Designing a minibinder for a Floricoccus IrrE-like protein

The binder covers a surface of the Floricoccus IrrE N-terminal-like domain-containing protein made of strands, flanking loops and nearby helices. Everything said here about structures and binding is computed, not measured.

Target sequence: MDIKEKLKELGITIVYTYGIDAPGLYLPENSTIYINNNLIGVEVENAILHELGHYLNKHDLTSLSSSHLHFKQEAEADKYWINERVKEFLSLYENPPEYVDIYRFLNVYHIKNCYYDVAEELFKEYLTI

Starting binder: GRRLARRYKRELRRYAKRLHRIAKQIDSPFVRRFIEKAIVRIFVADNAPPERVPRLYRAVMGFLRELFALIRRYRREERRRRGGGQ

This is the structural model for those sequences.
């Protein structure tokens, strides 16, 4: 699904800012994803998808939360983000491929190699059935 | 009015600069994420119309109290770990 259409459907606003160092941040009280204005190209969409993952998983982090919870929530948001990119990548084929070059996928979307196993698992879910 | 809103915004911008410096000193991704939440909230208040600024300022200052308490706890924990049971 087009990311712009999904954001409109959910009532989520995008605001670009020079005021943060992070790639992005969702603030639920504003229904707004704030994106670092220094990001370019595919990295902007990656940041939006990561924050949308927090929204859709209903993540809420407080000063009383733990580093363990934060790590788990980040992993969940990353899995959402990468899953959306897997679906997008596969949609480029007329017929589903039997195998995918995972490193090529990671390179196309500027995804760090530490996500190789997550991406591989997600591709297997789509390609085995 | 406008003078009070400008005063609040100036104070919040000073906090934002301080938070940027603190973030460079913090290894914890969790604490840094909470710092980022504060910085964005300051950005929202800084760009708000004057009539909304006092309410937003109070909300930000409440969040900053929680954030600085978190930073103090984090730094105590780090000193204890680095001290090897000092």

The binder's second helix supplies most of the starting contacts, reaching from the target's G19 loop across its L25, L27 and Y34 to its S65 loop and H70. Residue numbers refer to the binder unless labelled as the target's.

The first variant combines F34H and E36D, and predicted binding is improved. F34 packed against target T62 and S63, whereas H34 lies against target L64 and hydrogen bonds to S65. D36 gains hydrogen bonds to the backbone of target D21 and A22, despite the like charge of D21. Polar groups appear to suit these loops, and this variant becomes the current lead.

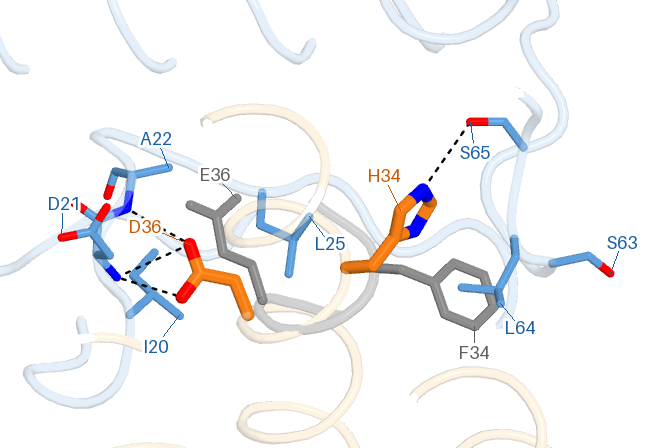
E36D and F34H near target D21, A22, L64 and S65, with old side chains gray, new ones orange and target residues blue. Dashes in these pictures mark polar contacts in a single prediction; the text follows the consensus of the predictions, so the two can differ.

R33I with E66P sharply reduces predicted affinity. No reliable pose emerges. Isoleucine cannot keep R33's salt bridges to target E51 and E74, and proline may disrupt the third helix, where E66 touches target L64.

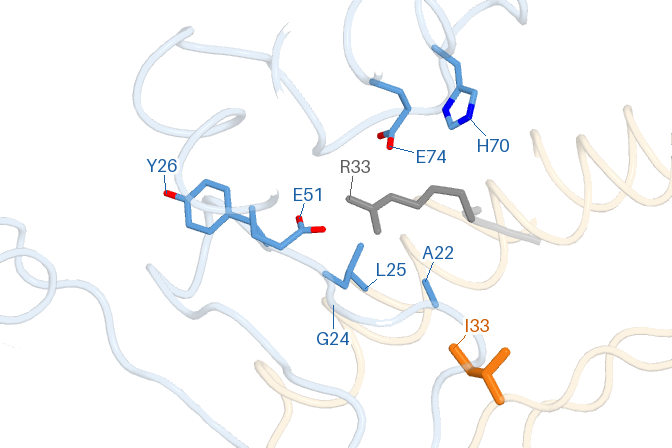
R33I, overlaid on the earlier design's pose, near target E51, H70 and E74.

F30V, E66H and L67Y together score far below the current lead. F30 spreads over target S65 to S67, H70 and F71, while the smaller valine reaches only target L64 and H70. Neither third-helix replacement makes a lasting contact.

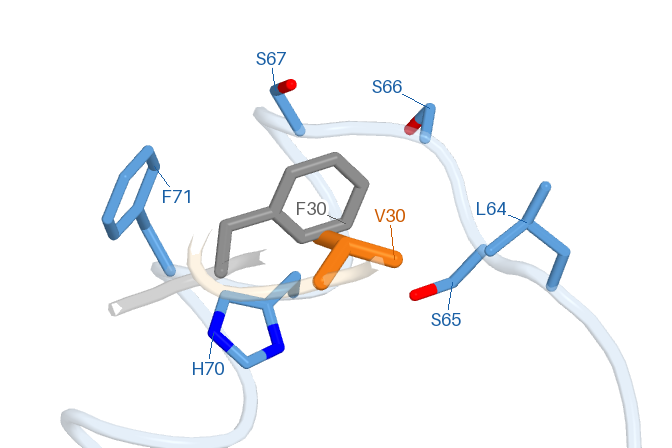
F30V beside target L64, S65, H70 and F71.

R33A with F43N is expected to enhance affinity. Alanine gives up the salt bridges and only grazes target H70. N43 brushes target T17 and Y18, where F43 had no stable partner. The contacts do not explain the gain, but R33's salt bridges are evidently dispensable. Both replacements are carried forward.

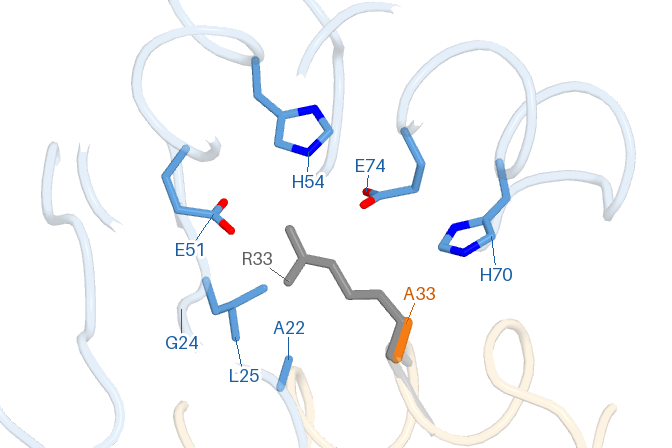
R33A near target E51, H70 and E74.

With H20T and R41F, predicted affinity decreases steeply. The binder cannot be placed with confidence. H20 rested on target G19, while R41 packed on target L27, paired with E29 and hydrogen bonded to the T62 backbone. A phenyl ring can supply neither polar interaction.

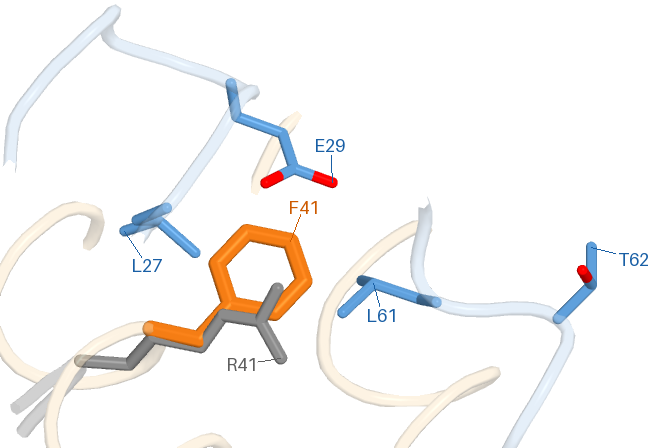
R41F beside target L27, E29 and T62.

Combining F30L, A33L and D36S greatly reduces predicted binding. L30 keeps target S67 and H70 but loses S65 and S66, and L33 adds only glancing contacts. S36 retains the backbone hydrogen bond to target D21 but not to A22.

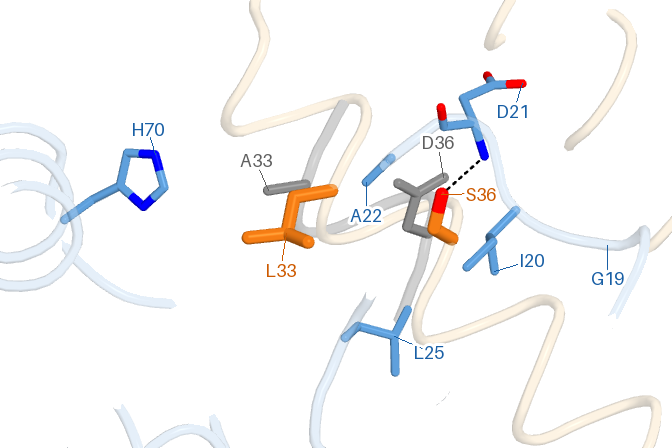
D36S and A33L near target D21, A22, L25 and H70.

F30M with D36S also falls far below the current lead. Methionine, like leucine, misses target S65 and S66, and serine now makes no backbone hydrogen bond. A flexible chain may substitute poorly for a flat ring, although both variants also share D36S.

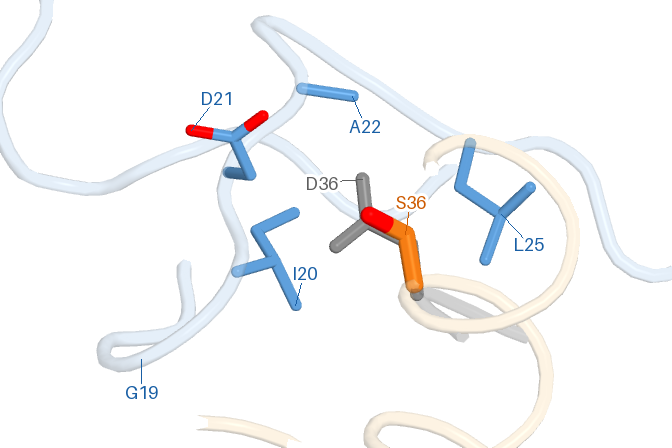
D36S beside target I20, D21 and A22.

H34E, D36Y and V44I are expected to reduce affinity considerably. E34 loses histidine's hold on target L64 and S65. Y36 lies along target G19 to D21 without aspartate's hydrogen bonds, and I44, like valine, only skims the surface. Lost polar contacts at both loops are a plausible cause.

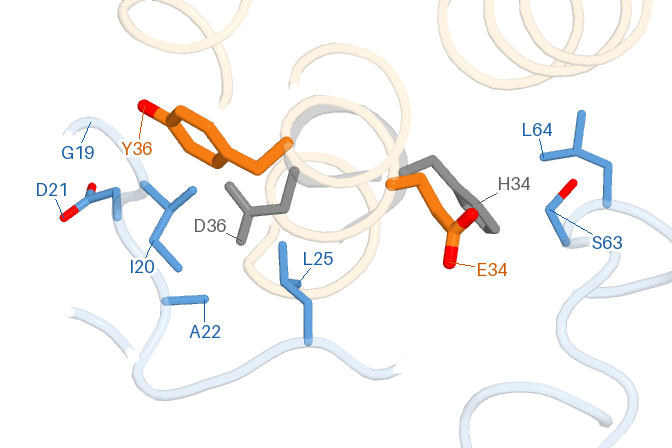
D36Y and H34E near target G19, I20, D21 and L64.

For K37R, I39F and E66I, predicted binding is much reduced. The model yields no trustworthy pose. K37 had packed on target L25 and bonded to the L61 and S63 backbone, I39 had grazed target G19 and I20, and E66 had touched target L64. Crowding by the larger residues is possible but unproven.

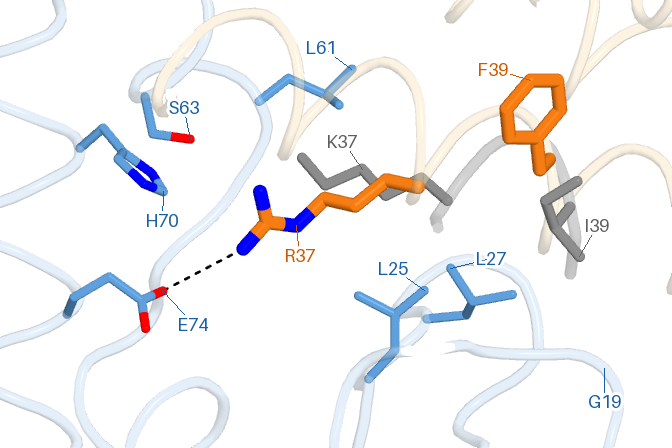
K37R and I39F near target G19, L25, L61 and S63.

F30H with K37I scores below the current lead. H30 keeps most of the ring's contacts and adds a hydrogen bond to the target S65 backbone. I37 still packs on target L25 but lacks the amino group that bonded to the target backbone, which may account for the decline.

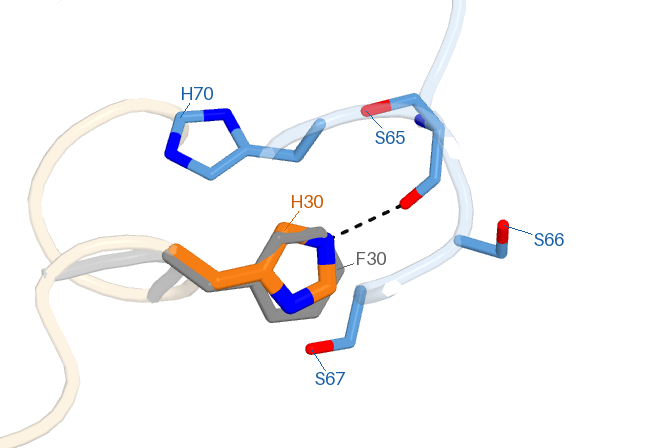
F30H beside target S65, S66, S67 and H70.

Predicted affinity drops heavily with F30E, E66L and L70E. No dependable pose is found. Carboxylates replace both the ring on target H70 and L70, which packed beside E66 on target L64, and charge probably suits these packing sites poorly.

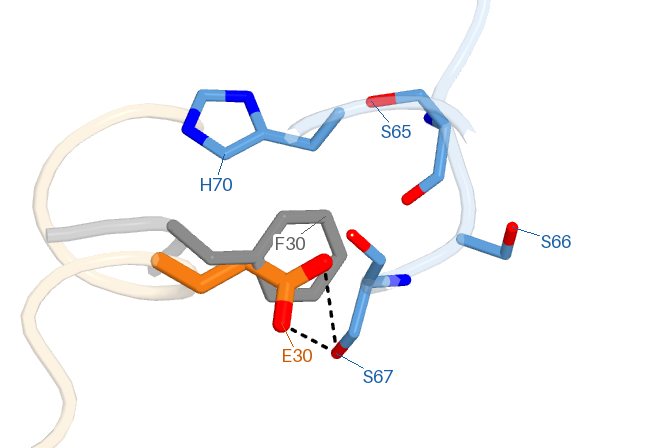
F30E near target S65, S67 and H70.

V44Y with L67T is expected to reduce affinity greatly. Tyrosine, like valine, scarcely meets target N30 and Y34, and threonine loses a faint contact with target L64. H34 also leaves target L64 and S65, so the damage may be indirect.

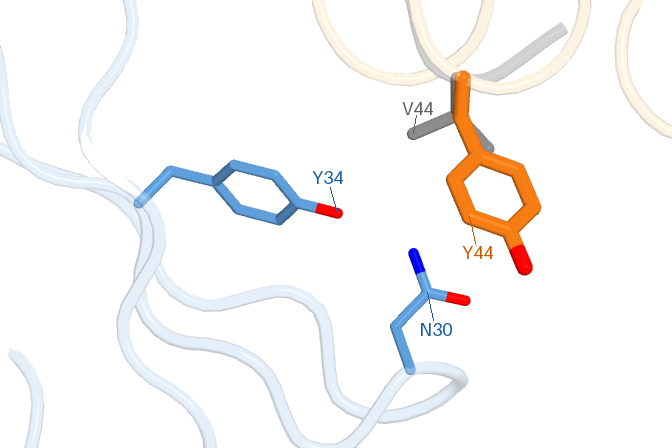
V44Y beside target N30 and Y34.

K37E and E66G give much lower predicted affinity. E37 packs on target L25 and L27 but cannot donate lysine's hydrogen bonds to the L61 and S63 backbone. Glycine withdraws most of the contact with target L64 and may loosen the third helix.

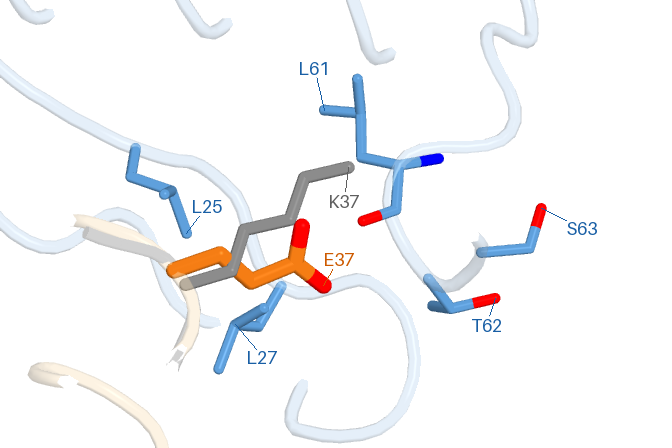
K37E near target L25, L27, L61 and S63.

With H34R and N43R, predicted binding is strongly reduced. Yet R34 keeps histidine's partners and adds target H70, while R43 turns light contacts into hydrogen bonds with target T17 and Y18. The cost may lie elsewhere: K37 loses target L25 and S63, and L70 loses target L64.

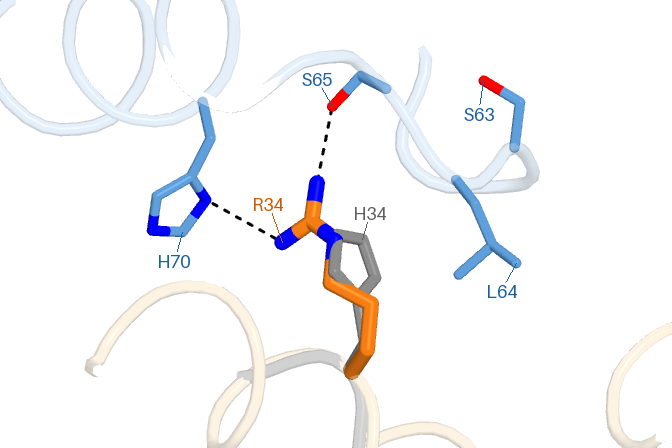
H34R beside target L64, S65 and H70.

H20Q, A23R and F30Y together increase predicted affinity. Q20 hydrogen bonds to the backbone of target G19, where histidine only packed. Unlike alanine, R23 reaches the target, bonding to G19 and forming a salt bridge with D21. Y30 preserves the ring's packing, touches target F71 and bonds to the S65 backbone. The credit cannot be divided, and all three enter the current lead.

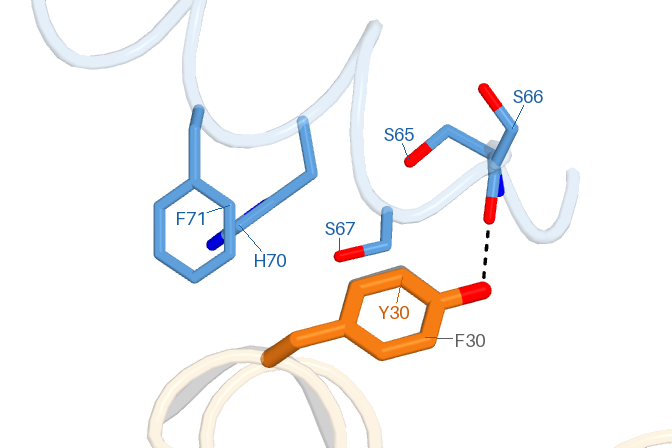
F30Y beside target S65, S67, H70 and F71.

D36V, V40Y and R41M score far below this design. Valine loses the backbone bonds to target D21 and A22, and methionine loses the salt bridge to target E29. Y40 reaches target T17 but leaves L27. The pose shifts, perhaps to accommodate tyrosine, and Q20 and R23 lose contacts.

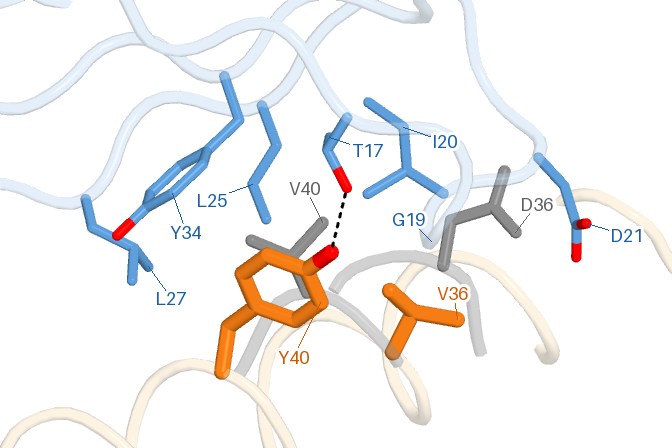
V40Y and D36V near target T17, I20, D21 and L27.

D36E with L67I reduces predicted binding. Glutamate keeps aspartate's backbone bonds but brings its charge close to target D21, and Q20 loses its bond to target G19. I67 grazes target L64 as leucine did. The longer acid may fit less well, though it is not tested alone.

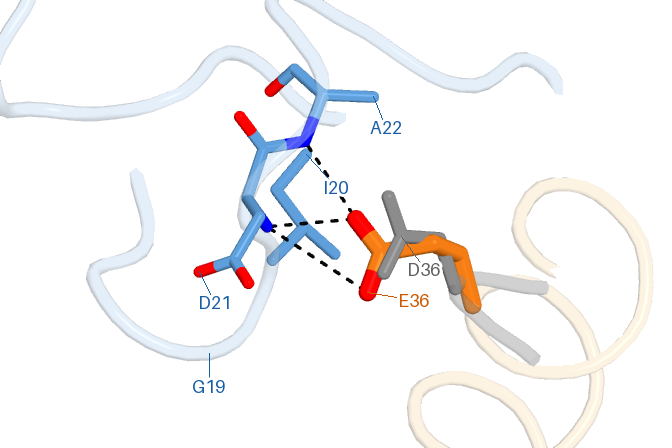
D36E beside target G19, I20, D21 and A22.

The best design overall carries H20Q, A23R, F30Y, R33A, F34H, E36D and F43N. Its predicted binding is far better than that of the start, and its interface is modelled with confidence.

Final binder: GRRLARRYKRELRRYAKRLQRIRKQIDSPYVRAHIDKAIVRINVADNAPPERVPRLYRAVMGFLRELFALIRRYRREERRRRGGGQ

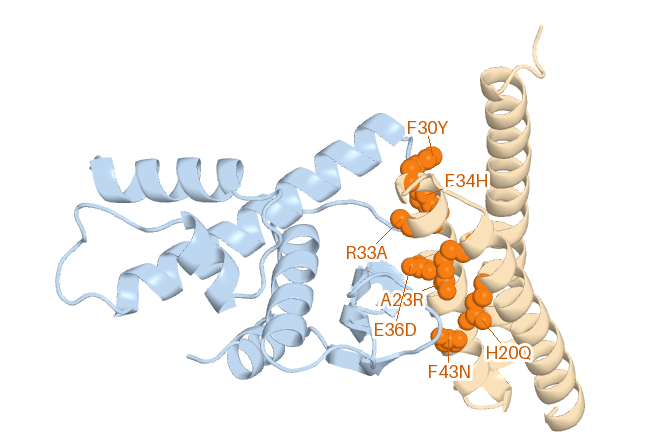
The final complex, with the target pale blue, the binder pale orange and side chains that differ from the start as orange spheres.

Since every variant changes several residues, the preferences are inferences. At the target's G19 to A22 loop, the predictions favor hydrogen bonds to backbone from Q20, R23 and the short acid D36, with R23 and R32 pairing with target D21. Around target L64 to F71, they favor an aromatic ring at 30, tyrosine in the best design, and histidine at 34, with F63, E66 and L70 packing on target L64. Between the loops, they favor a compact hydrophobic V40 on target I20, L27 and Y34, K37 reaching the target L61 backbone and R41 pairing with target E29. Alanine suffices at 33, and the small polar N43 suits target T17 and Y18.

The predictions argue against aliphatic or acidic residues at 30, removing the positive charge at 37 or 41, added bulk at 39, 40 or 44, and proline or glycine at 66. They also suggest that a new hydrogen bond is worth little if established contacts are lost along the way.